Learning what a binder needs against a ThsB TIR-like domain

The target is the Thoeris protein ThsB, a TIR-like domain-containing protein from Pseudomonadota.

Target sequence: MAYRNGNYTAFYVAEPFNPSALGAHATKDFQYYNTLRMWKGADVAFPFVDSHDKTYSVRDGSDWEFTLKPRLRERLRSSKNIVLILSSITANSRALREEVDYGINDQGLPVIVIYPEYSTKESLLVNGSLKQEVKNLWDNLPVFRDSMDKVPTLHVPMNKELIKTSLQDSDFMVGSKKAPGIFRYNP

Starting binder, the first parent: NKRIKKELKKFQKQLKKFFKKHGDSEAGKRLKKQILSLFPVFKEEFKKIDGSNKEKFLKVFIKIVLDLLKDFLKEEERRKKKKKGR

Predicted structure:
């Protein structure tokens, strides 16, 4: 518990086949991760403990098997949950697959899923359940879709106050997690 | 507040100058798009923040953008070295 302090933000980054490592710079989902950083910077009470210590430049020029993969795994081992950013443009990159697979299947991390294209809790729901169009986004990341039943997952819109509440909720922290299931905030 | 707005305007001008130099490559175009997408988010949050935290937040925003610029420049230098062959 005490040694697992971070919120590991998992988001789509284009494969680093280019020395510039511009995948992080080229993807829209990186904007939403930087929004979390900005909310923390704007409000010390925003409880985001960012497992990414620096910019994504720590990946520049590094080999996947010997440097990048061990590094993301190390960060996941020190994290209390995954904060997954899932949007219509999220793609099944090697890094995102590894983050989710290792984080859920090896580390048992609960997942807080942020849907940037939705701003209210009601916008995620139909008749009290997640909308089919929200569930369809899981297909962008099959490893998440197929593994999410192993941990509690909390599904939230891109809404500062709801995300703040979710980041404080011990039910979605590895040391005190709920039983597996699909959770959301009710209207 | 005049000071904060003046600082933001100065920063935006520096970004425009940076992209005049670096914006023609595909990597530069992607960086520009990413940074420009952050300004609406910054403006929305900036309006919501209590006055005592506005300057702190501006500094966070500038740091995030400067980190992106630094990472881009490091990658450009490494790419130039690879083109020369060592």
């Amino acid at each position: 518990m005490a040694y697992r302090n971070g919120n590991y933000t998992a988001f789509y980054v284009a494969e680093p086949f280019n020395p510039s490592a511009l995948g992080a710079h080229a993807t829209k989902d990186f904007q939403y991760y930087n929004t979390l950083r900005m909310w923390k910077g704007a409000d010390v009470a925003f409880p985001f403990v960012d497992s990414h210590d620096k910019t994504y430049s720590v990946r520049d020029g590094s080999d996947w098997e010997f440097t990048l993969k061990p590094r993301l795994r190390e960060r996941l081992r020190s994290s209390k949950n995954i904060v997954l950013i899932l949007s219509s443009i999220t793609a099944n990159s090697r890094a995102l697959r590894e983050e989710v697979d290792y984080g859920i299947n090896d580390q048992g991390l609960p997942v807080i899923v942020i849907y940037p294209e939705y701003s209210t809790k009601e916008s995620l729901l139909v008749n009290g359940s997640l909308k089919q169009e929200v569930k369809n986004l899981w297909d962008n990341l099959p490893v998440f879709r197929d593994s999410m039943d192993k941990v509690p997952t909390l599904h939230v819109p891109m809404n500062k106050e709801l995300i703040k509440t979710s980041l404080q909720d011990s039910d979605f922290m590895v040391g005190s997690k709920k039983a597996p299931g699909i959770f959301r905030y009710n209207p | 507040n005049k000071r904060i707005k003046k600082e933001l305007k100065k920063f935006q001008k520096q970004l425009k100058k940076f992209f005049k130099k670096h914006g023609d490559s595909e990597a530069g175009k992607r960086l520009k798009k990413q940074i420009l997408s952050l300004f609406p988010v910054f403006k929305e949050e900036f309006k919501k923040i209590d006055g005592s935290n506005k300057e702190k937040f501006l500094k966070v925003f500038i740091k995030i953008v400067l980190d992106l610029l630094k990472d881009f420049l490091k990658e450009e230098e490494r790419r130039k070295k690879k083109k020369k062959g060592r």

Every structure and every binding outcome below comes from computer prediction; nothing here was measured in a laboratory.

Q: Sort L31F/E45R/F61G into one of three bins: stronger binder, weaker binder, or no change. In the parent, E45 on the binder's second helix hydrogen-bonds to and packs against target W39. F61 on the third helix packs against target M38, and L31 on the second has no steady target contact.

A: Weaker binder, by a large predicted margin, so the parent stays. The model no longer settles on a trustworthy placement, leaving no new contacts to read. Glycine has no side chain to replace the F61 ring against M38, which may contribute, but three swaps came together and none can be singled out.

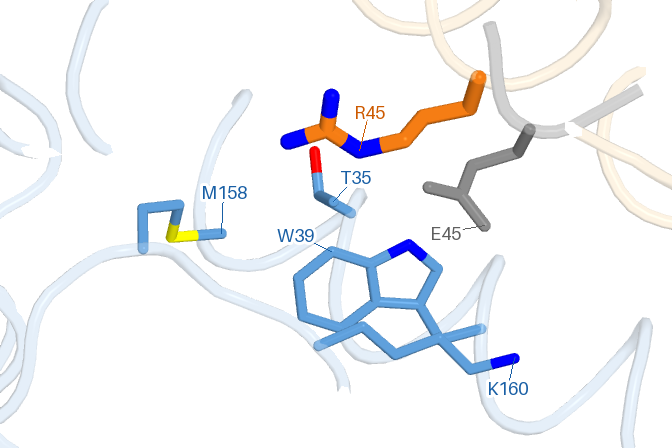
Close-up of E45R, old side chain gray and new one orange, with target residues T35, W39, M158 and K160 in blue. Dashes in these pictures mark polar contacts in a single prediction; some don't hold up in repeat predictions, and the text doesn't count them.

Q: E45Q/R78Y/K82L: keep or toss, binding-wise? E45 still has its hydrogen bond and packing with target W39. R78 and K82, late on the binder's third helix, touch nothing steadily.

A: Toss; binding is predicted to worsen, and the parent stays. Q45 keeps the hydrogen bond to W39 but now packs against target T35 instead. Y78 and L82 find no steady contact. Elsewhere the S37 backbone gains a hydrogen bond to target Q31, while V41 loses T35, I64 loses M38, and D67 loses its salt bridge with target R37. That lost charge pairing is a plausible cost, though its cause among the three swaps is unclear.

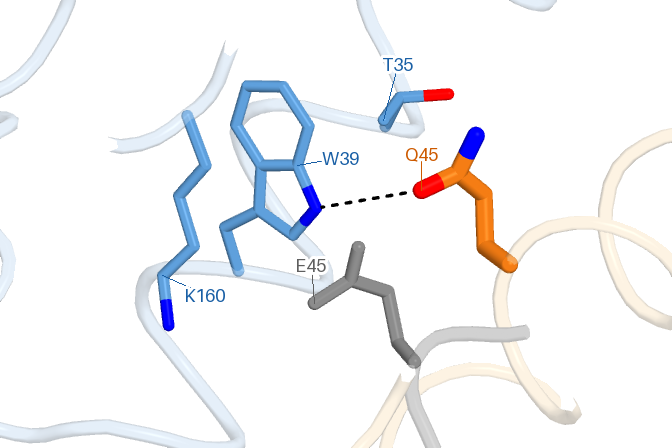
Close-up of E45Q with target residues T35, W39 and K160.

Q: Gain, loss or no change from E45S/N53R/L68I? The parent's E45 bonds to target W39 as before. N53, at the start of the third helix, only brushes target A42, and L68, further along that helix, packs against target H25 and F30.

A: No change to speak of is predicted, and the parent stays. S45 makes only light contact with W39 and A42. The R53 side chain hydrogen-bonds to the backbone of target G41 and A42. I68 keeps F30 but not H25, and L38 loses its packing on target Q31. Perhaps the new arginine bonds offset what the shorter side chain at 45 gives up.

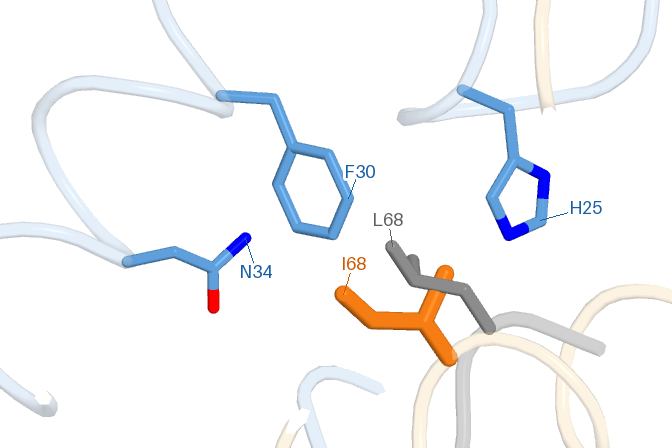
Close-up of L68I with target residues H25, F30 and N34.

Q: Assume Q34R/F61L/I64V were introduced. Is binding to the target predicted to drop? In the parent, Q34 on the second helix packs against target H25. On the third, F61 packs against target M38, and I64 against target N34, R37 and M38.

A: Yes, predicted to drop, and heavily. The parent stays. No reliable placement emerges, so the new side chains have no contacts to report. F61L and I64V both trim hydrophobic bulk that faced M38, which may matter, but the variant cannot separate them from Q34R.

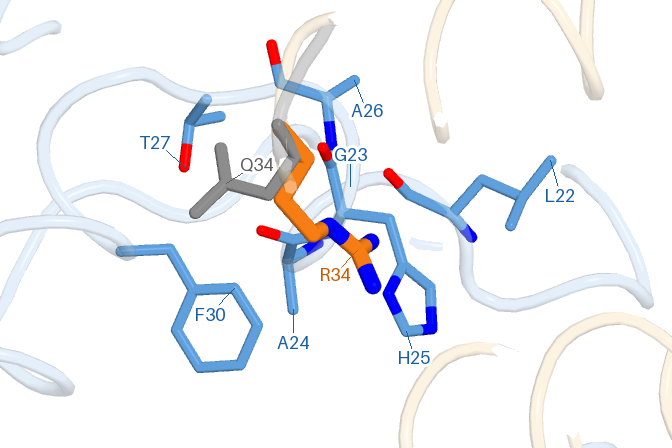
Close-up of Q34R, the variant laid onto the earlier design's pose, with target residues L22, G23, A24, H25, A26, T27 and F30.

Q: Comment on whether L68F favours or disfavours binding to the target. This is a lone swap on the third helix, where the parent's L68 packs against target H25 and F30.

A: It is predicted to disfavour binding, and the parent stays. F68 still packs against F30 but gives up H25, and nearby I64 loses its packing on target N34. The likely reason is size: the bulkier, stiffer ring seems to fit less well here than leucine.

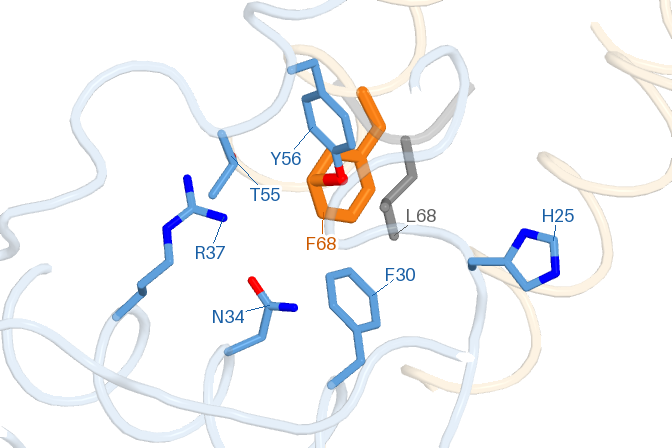
Close-up of L68F with target residues H25, F30, N34, R37, T55 and Y56.

Q: Sort D67E/D71F/E75G into a bin: stronger binder, weaker binder, or no change. All three sit on the third helix. D67 forms a salt bridge with target R37, D71 lightly touches target H25, Y56 and S57, and E75 has no steady contact.

A: Stronger binder, by prediction, and this variant becomes the parent. E67 preserves the salt bridge with R37. F71 packs against target F30, Y56 and S57, while G75 just grazes P19. An aromatic ring suits a spot beside F30 and Y56 better than a charged aspartate does, so D71F is a reasonable candidate for the gain, though not an isolated one.

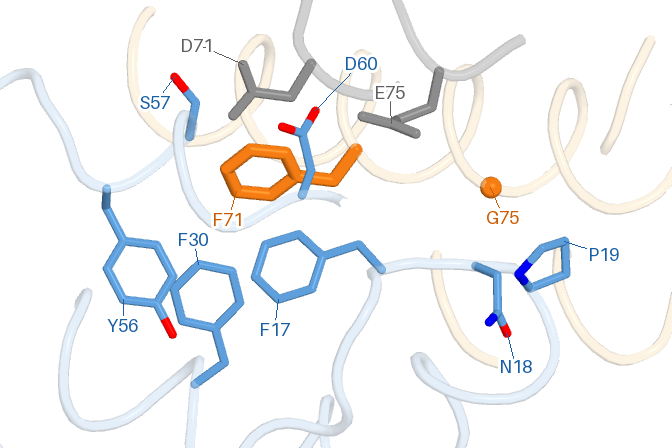
Close-up of D71F and E75G with target residues F17, N18, P19, F30, Y56, S57 and D60.

Q: I64T: keep or toss, binding-wise? Only this residue changes. I64, mid-way along the third helix, packs against target N34, R37 and M38.

A: Toss; binding is predicted to worsen greatly, and the parent stays. The model loses its confident placement, so T64 has no dependable contacts. Threonine is smaller and more polar than isoleucine, and probably cannot supply the same hydrophobic packing. Here the loss belongs to one swap alone.

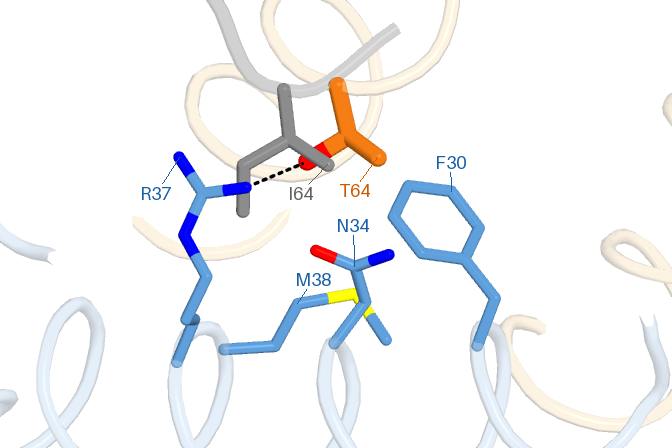
Close-up of I64T with target residues F30, N34, R37 and M38.

Q: Gain, loss or no change from V60L? Again a single swap on the third helix; the parent's V60 packs against target G41.

A: Gain, as predicted, and the variant becomes the parent. L60 makes light contact with target R37, M38 and G41, and the whole pose shifts. A27 now packs against target G23, R30 comes near the like-charged K28, K48 comes near the like-charged K160, and F71 loses S57. Leucine's extra hydrophobic reach may help, but these contacts only partly explain the improvement.

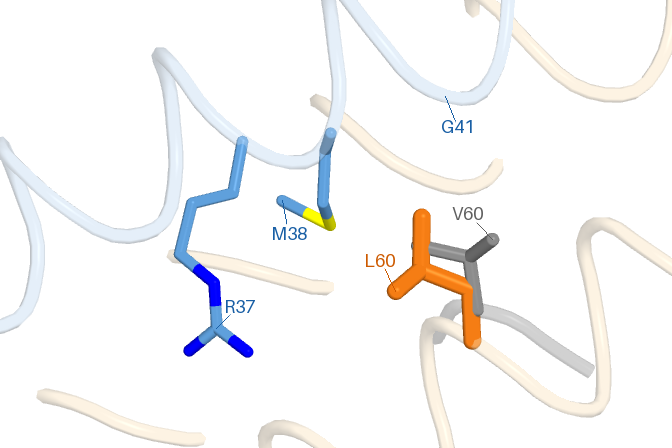
Close-up of V60L with target residues R37, M38 and G41.

Q: Assume L31R were introduced on its own. Is binding to the target predicted to drop? In the shifted pose, L31 on the second helix packs against target T27.

A: Yes, predicted to drop, and the parent stays. Yet R31 looks busy: its side chain hydrogen-bonds to the backbone of target G23 and A24, and it both bonds to and packs against T27. Meanwhile A27 loses G23, F71 loses target A26, and R30 moves away from K28. The lost hydrophobic packing may outweigh the new polar bonds, a caution against judging a swap by counting hydrogen bonds.

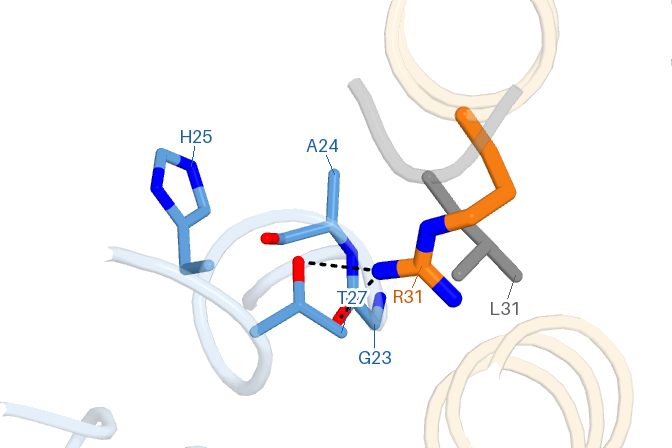
Close-up of L31R with target residues G23, A24, H25 and T27.

Q: Comment on whether Q34S/N53R/L68M favours or disfavours binding to the target. The parent's Q34 hydrogen-bonds to target T27 and, through its side chain, to the K28 backbone, and it packs against T27 and Q31. N53 has no steady contact; L68 packs against T27 and F30.

A: It is predicted to favour binding, and the variant becomes the parent. S34 keeps only the packing on Q31, and M68 keeps only F30. The R53 side chain, however, hydrogen-bonds to the backbone of target G41 and A42. Elsewhere E45 packs against target K160, and R78 forms a salt bridge with target D60. The new polar and charged pairings plausibly repay what 34 and 68 give up, but the swaps were not tested apart.

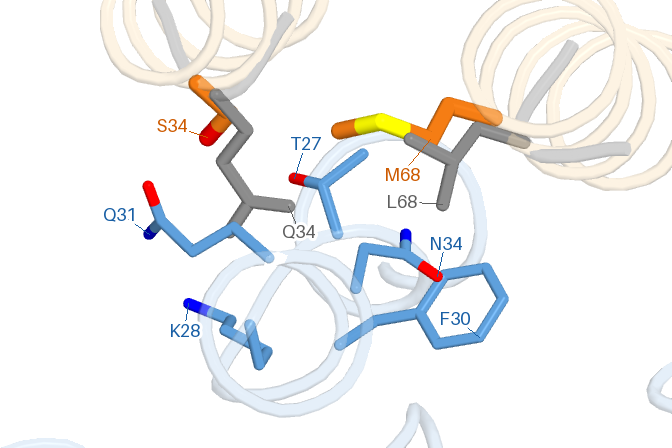
Close-up of Q34S and L68M with target residues T27, K28, F30, Q31 and N34.

Q: Sort A27M/F57V/F71K: stronger binder, weaker binder, or no change? In the parent, A27 on the second helix packs against target A24. On the third, F57 packs against target M38, G41 and A42, and F71 against target A26 and F30.

A: Weaker binder, by prediction; the parent stays. M27 packs against target G23, V57 retains only A42, and K71 merely brushes H25 and Y56. L60 gains packing on M38 and G41, but E45 comes near the like-charged target D43. L38 loses M38, I49 loses A42, and F72 loses G23. Giving up two aromatic rings probably weakens the hydrophobic contact, with the share of each swap unknown.

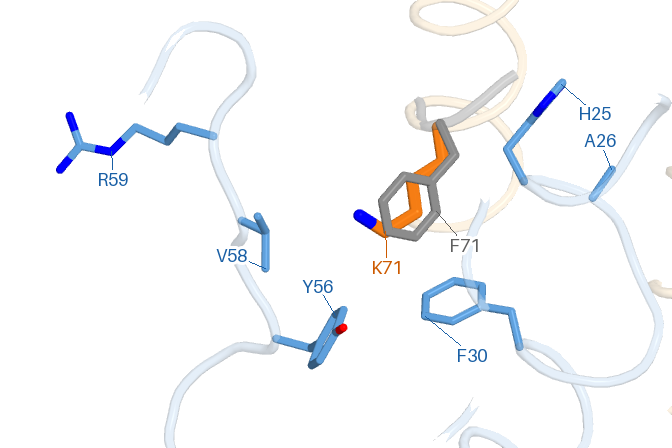
Close-up of F71K with target residues H25, A26, F30, Y56, V58 and R59.

Q: E45R, this time alone: keep or toss, binding-wise? The parent's E45 packs against target W39, A42 and K160, and forms a salt bridge with K160.

A: Toss; a large loss of binding is predicted, and the parent stays. R45 still packs against A42 and K160 but loses W39, and its positive charge now sits near that of K160. I64 gains packing on M38, and K48 is no longer close to K160. Turning an attraction into a repulsion is the likely reason.

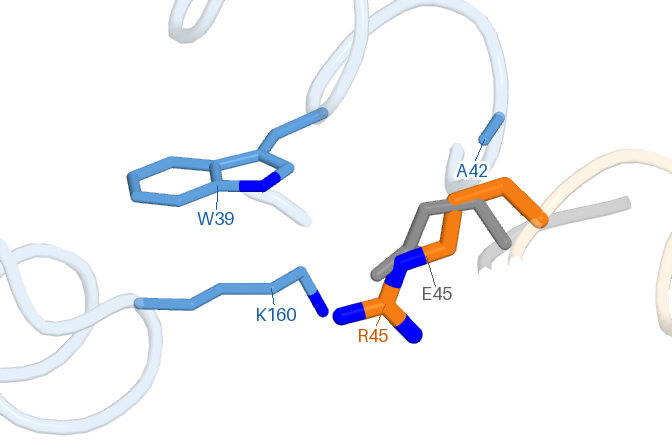
Close-up of E45R with target residues W39, A42 and K160.

Q: Gain, loss or no change from F42H/R53H/F72Y? The parent's F42 on the second helix packs against target M38. The R53 side chain bonds to the backbone of G41 and A42, and F72 on the third helix packs against target G23.

A: Loss, and a large one by prediction; the parent stays. H42 packs against M38 and W39, H53 has no steady contact, and Y72 only skims A26. I64 gains M38, but L38 and V41 both lose it, and K48 leaves K160. The missing R53 hydrogen bonds may be part of the cost; the three swaps cannot be untangled.

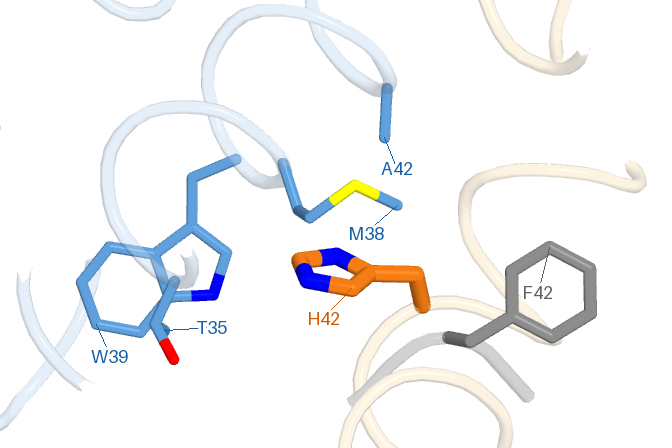
Close-up of F42H with target residues T35, M38, W39 and A42.

Q: Assume K47P/K63E/K70D were introduced. Is binding to the target predicted to drop? K63, on the third helix, lies near the like-charged target R37. K47 on the second helix and K70 on the third have no steady contact.

A: No, it is predicted to stay about level, and the parent stays. None of the new residues makes steady contact, E63 included. L38 gains packing on Q31, K48 moves away from K160, and R78 loses its salt bridge with D60. Relief of the K63–R37 repulsion may roughly balance that lost bridge.

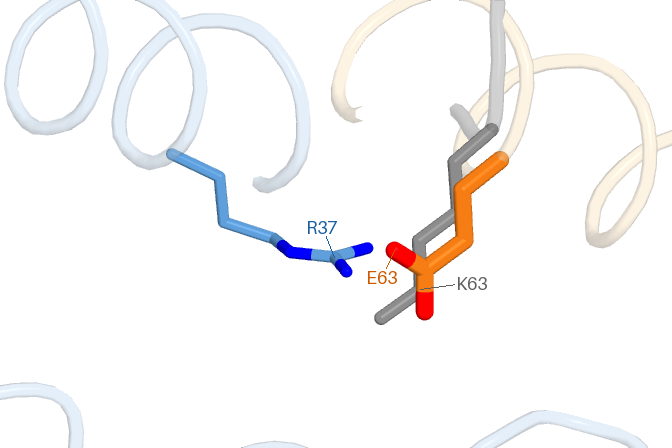
Close-up of K63E with target residue R37.

Q: Comment on whether R53N/I64Q/F71Y favours or disfavours binding to the target. In the parent, R53 bonds to the backbone of G41 and A42, I64 packs against target N34 and R37, and F71 packs against A26 and F30.

A: It is predicted to disfavour binding strongly, and the parent stays. N53 loses steady contact. The Q64 side chain bonds to the N34 backbone while still packing on N34 and R37, and the Y71 side chain bonds to the Y56 backbone while packing on F30. L38 gains Q31, M68 gains T27, and E45 loses its packing on K160. A polar side chain at 64 may be poorly suited to this hydrophobic spot, but no swap is isolated.

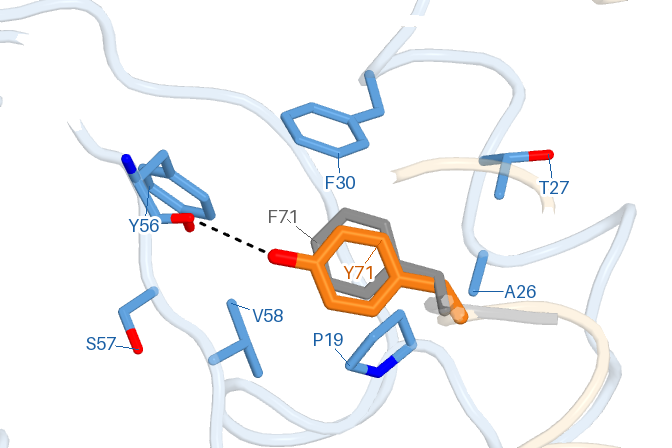
Close-up of F71Y with target residues P19, A26, T27, F30, Y56, S57 and V58.

Q: Sort F61I/F71M/E76D: stronger binder, weaker binder, or no change? All lie on the third helix. The parent's F61 packs against target M38, F71 against A26 and F30, and E76 lightly touches G23.

A: Weaker binder, by prediction, and the parent stays. I61 still packs against M38, and M71 reaches V13, A26, F30 and Y56, more than F71 did. D76 has no steady contact. These contacts do not explain the decline; losing two aromatic rings is only a possible factor.

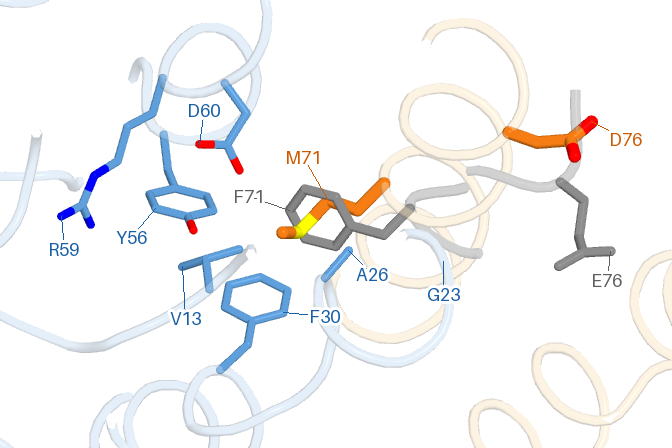
Close-up of F71M and E76D with target residues V13, G23, A26, F30, Y56, R59 and D60.

The best design overall is the Q34S/N53R/L68M variant, which also carries D67E/D71F/E75G and V60L. It is predicted to bind far better than the starting design.

Final binder: NKRIKKELKKFQKQLKKFFKKHGDSEAGKRLKKSILSLFPVFKEEFKKIDGSRKEKFLKLFIKIVLEMLKFFLKGEERRKKKKKGR

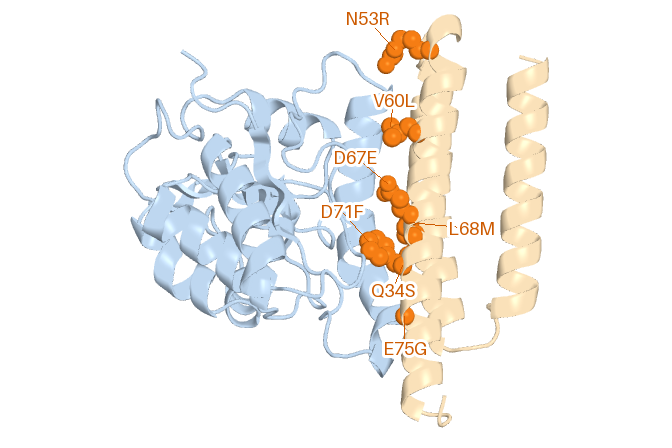
The whole final complex, target pale blue and binder pale orange, with side chains that differ from the start shown as orange spheres.

What does this target want from a binder? The predictions favor a hydrophobic core facing target M38 and F30, with charged and polar contacts around it. The clearest position is 64: keep isoleucine, since threonine alone is predicted to be very costly, and valine and glutamine appear only in variants that fare badly. At 60, leucine is favored over valine. Phenylalanine looks preferable at 61 and 71, and probably at 42 and 57, though the alternatives there were all tried alongside other swaps.

At 45, a negative charge suits target K160, and arginine should be avoided. Glutamine and serine are less certain, having come only in combinations. Position 67 wants an acid to pair with target R37; aspartate and glutamate both manage it. At 53, arginine can bond to the backbone of G41 and A42, and it arrives in one level and one improved variant, so its benefit is likely but unproven. At 68, methionine is tolerated in the best design, while phenylalanine is disfavored. At 31, leucine is favored over arginine, despite arginine's extra hydrogen bonds. New polar contacts, in short, do not reliably pay for lost packing.